Interviewer: The target is a carboxypeptidase regulatory-like domain-containing protein from Blastopirellula: MLLCAAVIVGLGAGCAGRNSNYPELAEVTGAVTVNGKPVENVSIMFDPESGGHASHGLTDAAGKFRLKYTGSTHGAELGPHKVTFIYGDADGPADVLPRKYADQTSSMNAEVTQEGPNEFTFDLKGK

The starting binder is a nanobody: QVQLVESGGGLVQPGRSLRLSCAASGYVDTDFYAAWYRQAPGKQRELVASITVGDLTKYADSVKGRFTISRDNGKNTVYLQMNSLKPEDTAVYYCNVYLSKYWGQGTQVTVSS

A model of the two together, with the target as the first chain:
């Protein structure tokens, strides 16, 4: 365990540097606003245009999020992503998200880079 | 590599209950977004229920109070408890995770007297 962790940090020369089950990831954070105002409890999905595995996050009370790839692993695959939004509160206001984002007829885009920073602000405009 | 396996469908009489299960495998993580959709013959696929992080749920009006979506993140499994079933609930039910990205093959639910 300790030896594999040291090798992963160092060079990836031994068994720890061989094919992992995850592609290279980068940390992603950001914020979501609706017509300029922060919104809590919006789910965000970054779906890589390459066809890889999506990453997801949830906005906090300040409208900020951090992406998770799977399990306890954070980040997203490198490259361009299609970004979609969902609000799942059945008892909440019906119009939290503008309709075109709520019904998935519109999306946004983001480019995740190895160098970063990967901080994205999404302002969802409309009714 | 990502697979969703639905189970629990069948033929039942009106007023009875069924519990659908959707087991996810691969890199899929059901603690983000999961949903059940259904499609009756000749109709468009429609959202039945969804659940997001923090267990925020949404239901189609036609199923509110009768259906309950839930999940067991330790088993990467999503459930749909369907009570007080009606003939109009007859459809193929599909598990969906990560919005529209991953879909199961579907399980048939038939409610008929």
């Amino acid at each position: 365990m300790l030896l594999c962790a040291a090798v992963i940090v160092g060079l990836g020369a031994g068994c720890a540097g061989r094919n992992s089950n995850y592609p290279e990831l980068a940390e992603v954070t950001g914020a979501v606003t609706v017509n300029g105002k922060p919104v809590e409890n919006v789910s965000i999905m970054f779906d890589p245009e390459s066809g890889g595995h999506a990453s997801h996050g949830l906005t906090d009370a300040a409208g900020k999020f951090r992406l998770k790839y799977t399990g306890s692993t954070h980040g997203a695959e490198l490259g361009p992503h299609k970004v979609t939004f969902i609000y799942g509160d059945a008892d909440g206001p019906a119009d939290v998200l503008p309709r075109k984002y709520a019904d998935q007829t519109s999306s946004m885009n983001a480019e995740v880079t190895q160098e970063g920073p990967n901080e994205f602000t999404f302002d969802l405009k409309g009714k | 590599q990502v697979q969703l396996v639905e189970s629990g469908g069948g033929l039942v009489q009106p007023g009875r209950s069924l519990r659908l299960s959707c087991a996810a495998s691969g890199y899929v993580d059901t603690d983000f977004y999961a949903a059940w959709y259904r499609q009756a013959p000749g109709k468009q696929r429609e959202l039945v229920a969804s659940i997001t992080v923090g267990d925020l749920t949404k239901y189609a009006d036609s199923v509110k109070g009768r259906f309950t979506i839930s999940r067991d993140n330790g088993k990467n499994t999503v459930y749909l408890q369907m009570n007080s079933l009606k003939p109009e609930d007859t459809a193929v039910y599909y598990c969906n995770v990560y919005l529209s990205k991953y879909w199961g093959q579907g399980t048939q639910v038939t409610v008929s007297s």

How does it sit?

Designer: Numbering sequentially along each chain, CDR1 lies against the target's strands and the loop carrying Lys68. CDR2 reaches target Leu58 and Gly88, while CDR3 meets target Asp47, His53 and Ile86. All structures and binding effects here are computed predictions, not measurements.

Interviewer: Take tyrosine 98 to leucine, in CDR3. The tyrosine rests against target His53, Ala54 and His56. Does predicted binding match, exceed or fall short of the start?

Designer: It falls short, with no reliable pose. Leucine probably cannot replace a broad ring between those histidines.

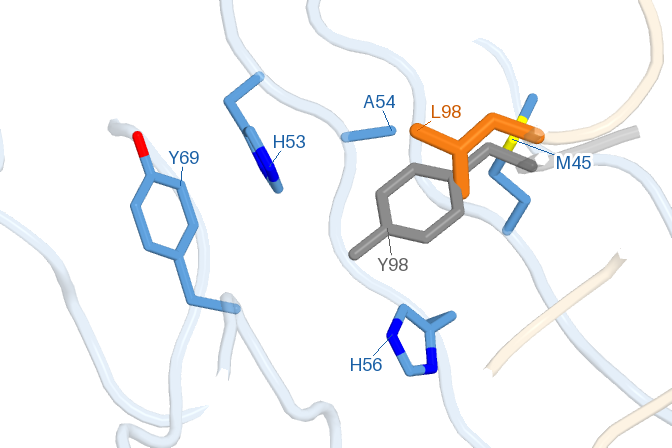
Tyrosine 98 to leucine near target His53, Ala54 and His56, with the old side chain gray, the new orange and the target blue. Throughout, dashed lines are the polar contacts of just the one model drawn; the description keeps to bonds found in a majority of the models.

Interviewer: CDR1's Tyr33 touches target Ile86. With tyrosine 33 to tryptophan, is modelled binding less or more avid?

Designer: More avid, making this the working design. Tryptophan keeps that contact, and binder Tyr27 gains one with target Tyr69. The larger ring may cover the hydrophobic isoleucine better.

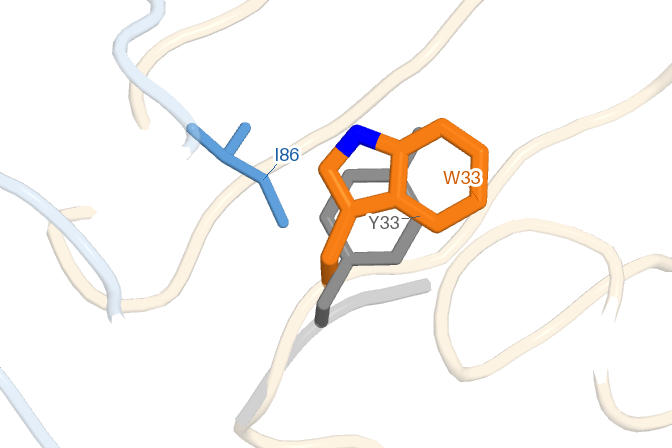
Tyrosine 33 to tryptophan beside target Ile86.

Interviewer: Its neighbor Phe32 lies on target Ser43, Met45, His56 and Ile86. Is phenylalanine 32 to glutamate a predicted improvement?

Designer: No, a large step backward, without a credible pose. Burying a charge on this largely nonpolar patch is probably costly.

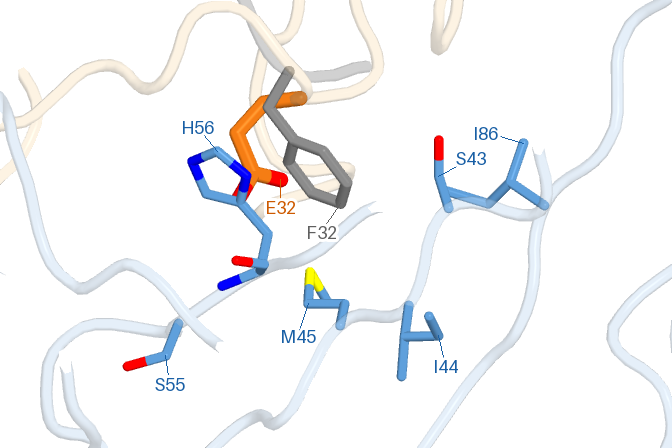
Phenylalanine 32 to glutamate, overlaid on the earlier pose near target Met45, His56 and Ile86.

Interviewer: CDR1's Asp29 forms a salt bridge with target Lys68, touches Thr70 and hydrogen-bonds to Gly71's backbone. After aspartate 29 to phenylalanine, is predicted binding more or less avid?

Designer: Much less, it seems, and the placement is uncertain. Phenylalanine can supply neither polar interaction, which likely explains it.

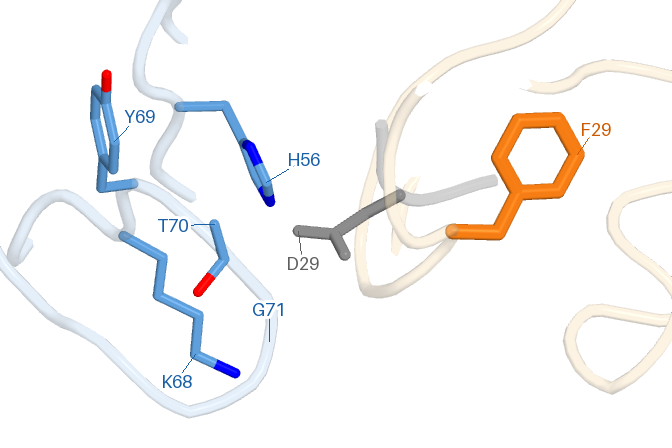
Aspartate 29 to phenylalanine near target Lys68, Thr70 and Gly71.

Interviewer: CDR1's Val28 only grazes target His53. With valine 28 to alanine, would the modelled complex be more or less stable?

Designer: More stable, so the working design takes it. Alanine also just brushes His53, and binder Phe32 loses target Ser43. The contacts don't explain the gain.

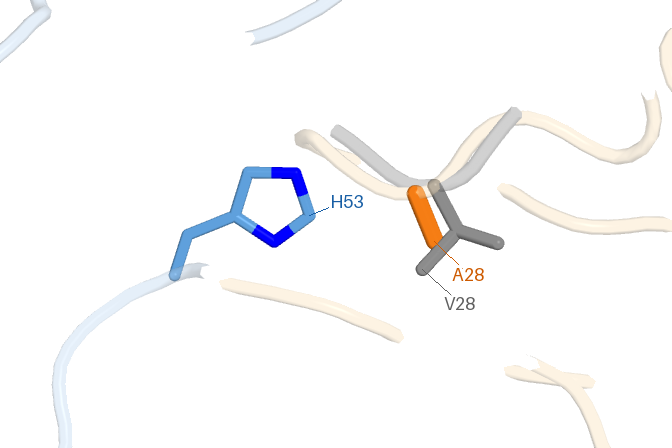
Valine 28 to alanine beside target His53.

Interviewer: Now combine alanine 28 to valine, phenylalanine 32 to tryptophan, leucine 99 to glycine and lysine 101 to aspartate. Phe32 and CDR3's Leu99 share target Met45 and Ile86, while Lys101 pairs with target Asp47. Would predicted binding be worse or better?

Designer: Far worse, with no dependable pose. Removing a hydrophobic side chain and reversing a charge are both plausible causes, but this design can't separate them.

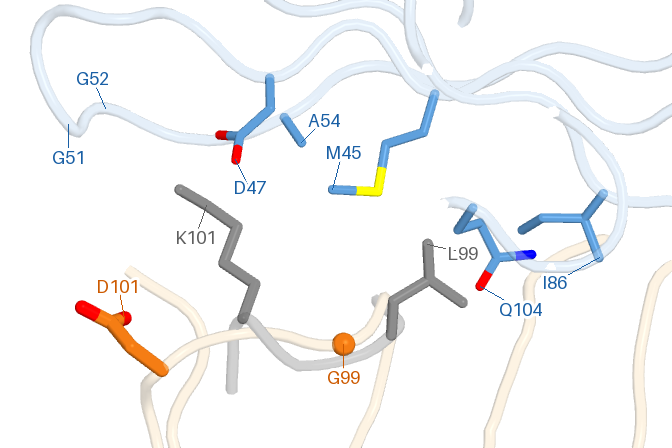
Lysine 101 to aspartate and leucine 99 to glycine, overlaid on the earlier pose near target Met45, Asp47 and Ile86.

Interviewer: Consider alanine 28 to valine, aspartate 29 to glutamate, aspartate 55 to glycine and serine 100 to glycine. Ala28 skims target His53 and Asp29 pairs with Lys68; CDR2's Asp55 and CDR3's Ser100 make no steady contact. How does predicted binding compare?

Designer: It exceeds the working design's, and all four carry forward. Glu29 keeps the bonds to target Lys68 and Gly71, and Gly55 brushes target Gly88 and Ala90. Binder Thr52 gains a hydrogen bond to Gly88's backbone, Leu56 reaches Ala90, and Phe32 regains Ser43. Glycine may let CDR2 settle closer, though no single substitution can be credited.

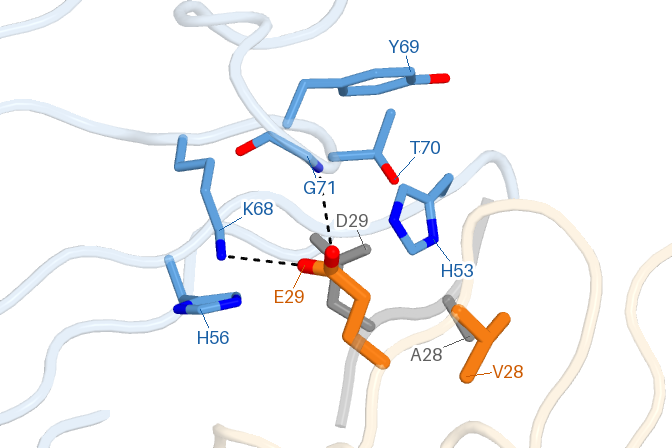
Aspartate 29 to glutamate and alanine 28 to valine near target His53, Lys68 and Gly71.

Interviewer: What about tyrosine 27 to glutamine, aspartate 31 to serine, threonine 52 to serine and leucine 56 to arginine? Tyr27 contacts target Tyr22, His53 and Thr70, Asp31 pairs with Lys68, and the other two meet Gly88. Less or more avid in the model?

Designer: Far less avid, and no clear pose emerges. Losing an aromatic ring and a salt bridge could each contribute, as could the CDR2 changes.

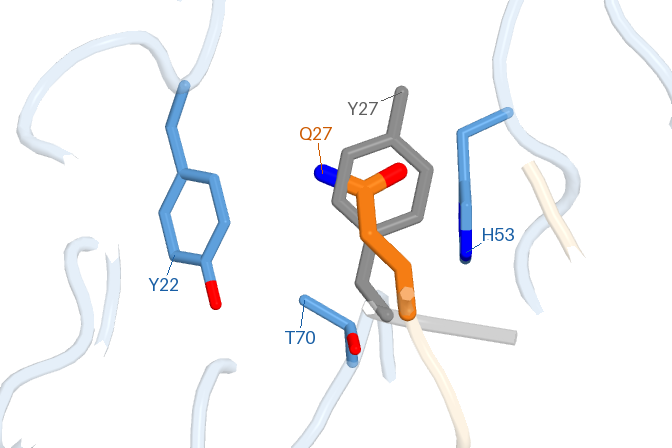
Tyrosine 27 to glutamine near target Tyr22, His53 and Thr70.

Interviewer: Take tyrosine 27 to glutamate, glutamate 29 to phenylalanine, phenylalanine 32 to tyrosine and glycine 54 to glutamine. Besides those CDR1 contacts, this involves Gly54's backbone hydrogen bonds with target Gly88 and Ala90. Is it a predicted improvement?

Designer: No, a big setback, with no trustworthy placement. Phenylalanine at 29 already hurt alone, so it is one likely contributor.

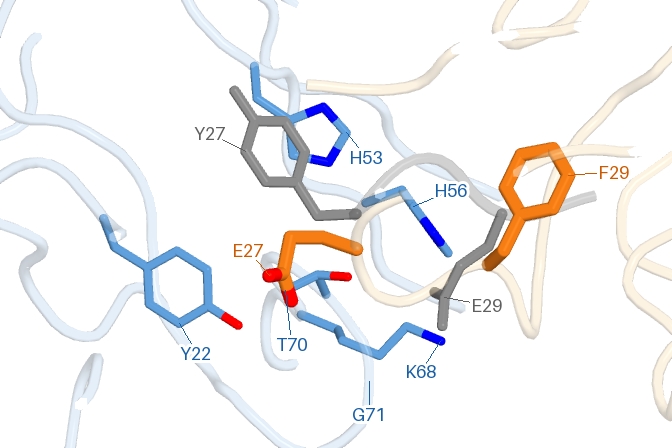
Tyrosine 27 to glutamate and glutamate 29 to phenylalanine, overlaid on the earlier pose near target Tyr22, His53 and Lys68.

Interviewer: Next come valine 28 to leucine, glycine 54 to valine, leucine 56 to tryptophan and tyrosine 98 to histidine. Val28 grazes target His53, Gly54 and Leu56 meet Gly88 and Ala90, and Tyr98 spans Met45, His53, Ala54 and His56. Is modelled binding more or less avid afterward?

Designer: Much less, it seems, without a settled pose. Added bulk may crowd CDR2's close backbone approach, but the other substitutions could matter too.

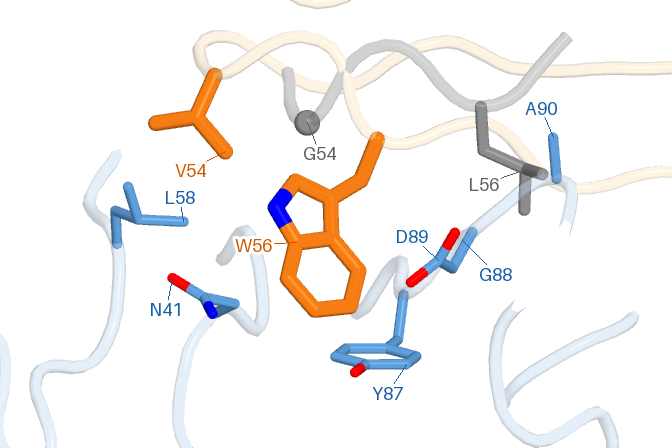
Leucine 56 to tryptophan and glycine 54 to valine near target Gly88, Asp89 and Ala90.

Interviewer: With phenylalanine 32 to isoleucine, where the ring covers target Ser43, Met45, His56 and Ile86, would the predicted complex be more or less stable?

Designer: Far less stable. Isoleucine keeps only His56. Hydrophobicity alone seems insufficient; the patch probably needs the ring's reach and flat shape.

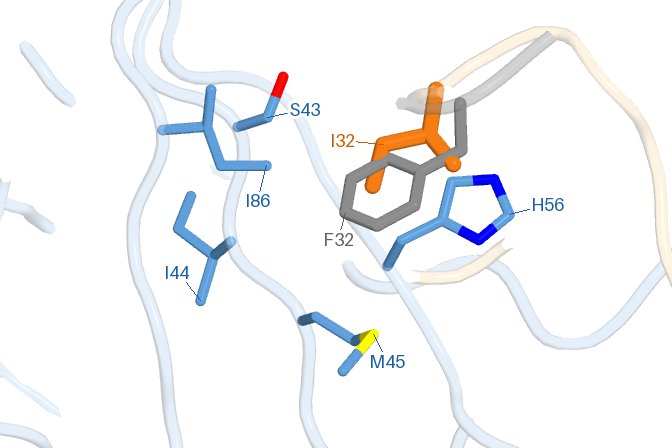
Phenylalanine 32 to isoleucine near target Ser43, Met45, His56 and Ile86.

Interviewer: Suppose we combine tyrosine 27 to phenylalanine, aspartate 31 to glutamate, phenylalanine 32 to tyrosine and threonine 52 to serine. The originals meet target Tyr22, Lys68, Met45 and Gly88, respectively. Worse or better, by prediction?

Designer: Far worse, with no convincing pose. Each substitution is conservative, so the fit may be exacting, but the cause remains unresolved.

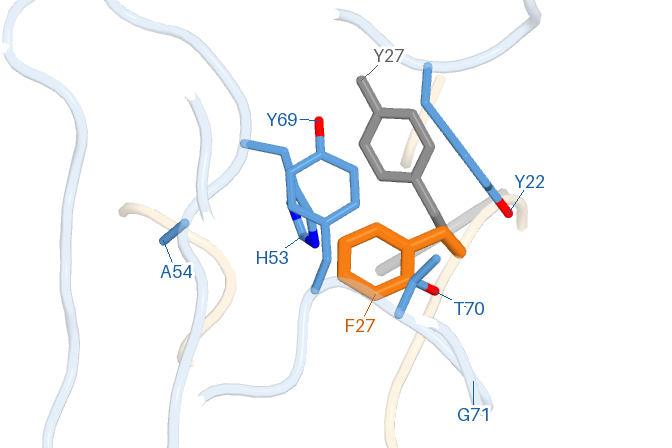
Tyrosine 27 to phenylalanine, overlaid on the earlier pose near target Tyr22, His53 and Thr70.

Interviewer: And lysine 101 to aspartate alone? Besides pairing with target Asp47, the lysine touches His53 and Ala54 and hydrogen-bonds to Gly52's backbone. Does the variant retain the predicted binding?

Designer: It falls far short and can't be placed reliably. Aspartate likely turns attraction to Asp47 into repulsion, and is too short to replace the other contacts.

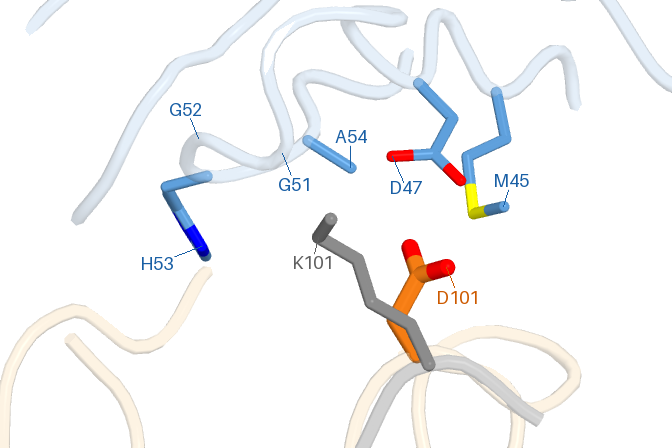
Lysine 101 to aspartate, overlaid on the earlier pose near target Asp47, Gly52 and His53.

Interviewer: CDR3's Tyr102 leans on target His53 and hydrogen-bonds to it. Is tyrosine 102 to serine expected to bind less or more avidly?

Designer: Far less avidly, with the pose in doubt. Serine keeps a hydroxyl but presumably lacks the reach and ring surface.

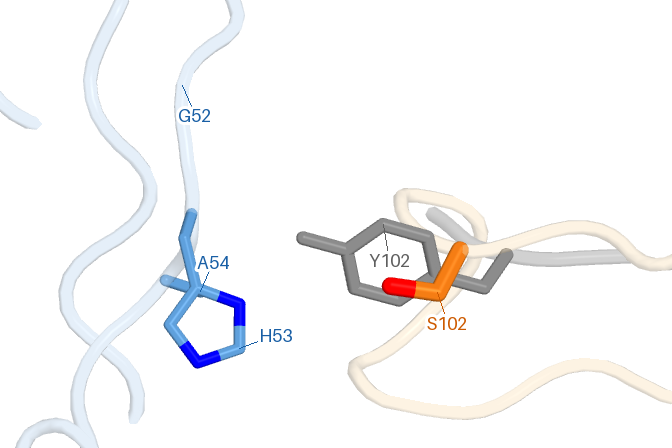
Tyrosine 102 to serine near target Gly52, His53 and Ala54.

Interviewer: Consider tyrosine 27 to asparagine, tryptophan 33 to isoleucine, valine 53 to isoleucine and lysine 101 to asparagine. Their target partners include Tyr22, Ile86, Leu58 and Asp47, respectively. A predicted improvement?

Designer: No, a steep decline, with no firm pose. Two rings and a positive charge disappear together, so the damage may be shared.

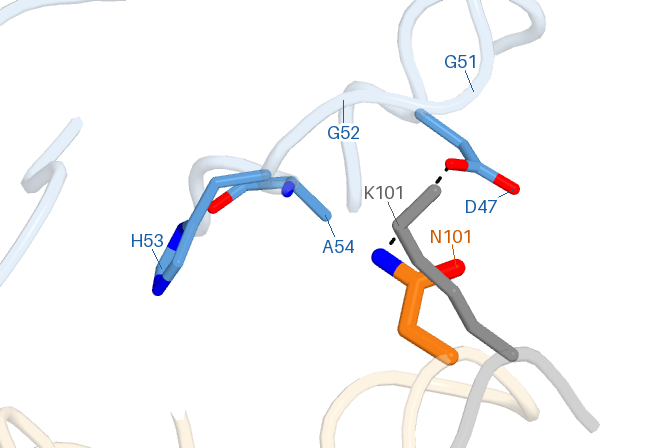
Lysine 101 to asparagine near target Asp47, Gly52 and His53.

Interviewer: After phenylalanine 32 to proline, at the ring's site on target Ser43, Met45, His56 and Ile86, is modelled binding more or less avid?

Designer: Much less, it seems. Proline keeps Ser43 and Ile86 but misses Met45 and His56, and binder Tyr98 loses His56 too. The phenyl ring may also support neighboring contacts.

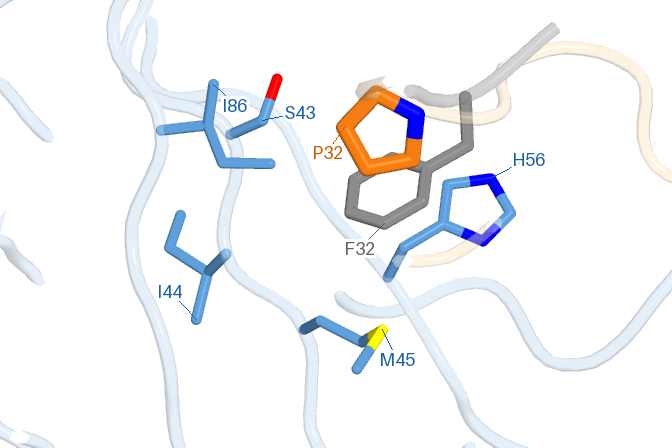
Phenylalanine 32 to proline near target Ser43, Met45, His56 and Ile86.

Interviewer: Which design comes out best?

Designer: The one with tyrosine 33 to tryptophan, aspartate 29 to glutamate, aspartate 55 to glycine and serine 100 to glycine; position 28 is back to valine. It is predicted to bind far better than the start, with moderate confidence in the interface.

Its sequence is: QVQLVESGGGLVQPGRSLRLSCAASGYVETDFWAAWYRQAPGKQRELVASITVGGLTKYADSVKGRFTISRDNGKNTVYLQMNSLKPEDTAVYYCNVYLGKYWGQGTQVTVSS

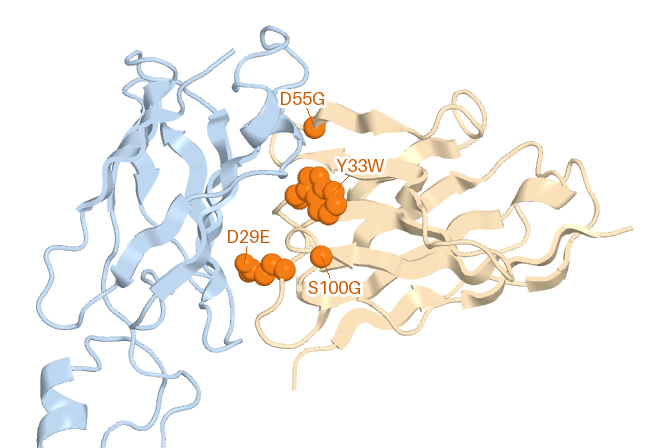
The final complex, with the target pale blue, the binder pale orange and side chains that differ from the start as orange spheres.

Interviewer: What does this target want from a binder?

Designer: The predictions favor phenylalanine at binder position 32 over target Met45, His56 and Ile86, tryptophan at 33 against Ile86, and tyrosines at 98 and 102 around His53. They favor an acidic side chain at 29 for target Lys68 and lysine at 101 for Asp47.

Tyr27, Asp31, Leu99 and a glycine-rich CDR2 beside target Gly88 and Ala90 also look worth keeping, though they were changed only in combinations. The predictions argue against replacing the rings with smaller or charged side chains, or breaking the salt bridges.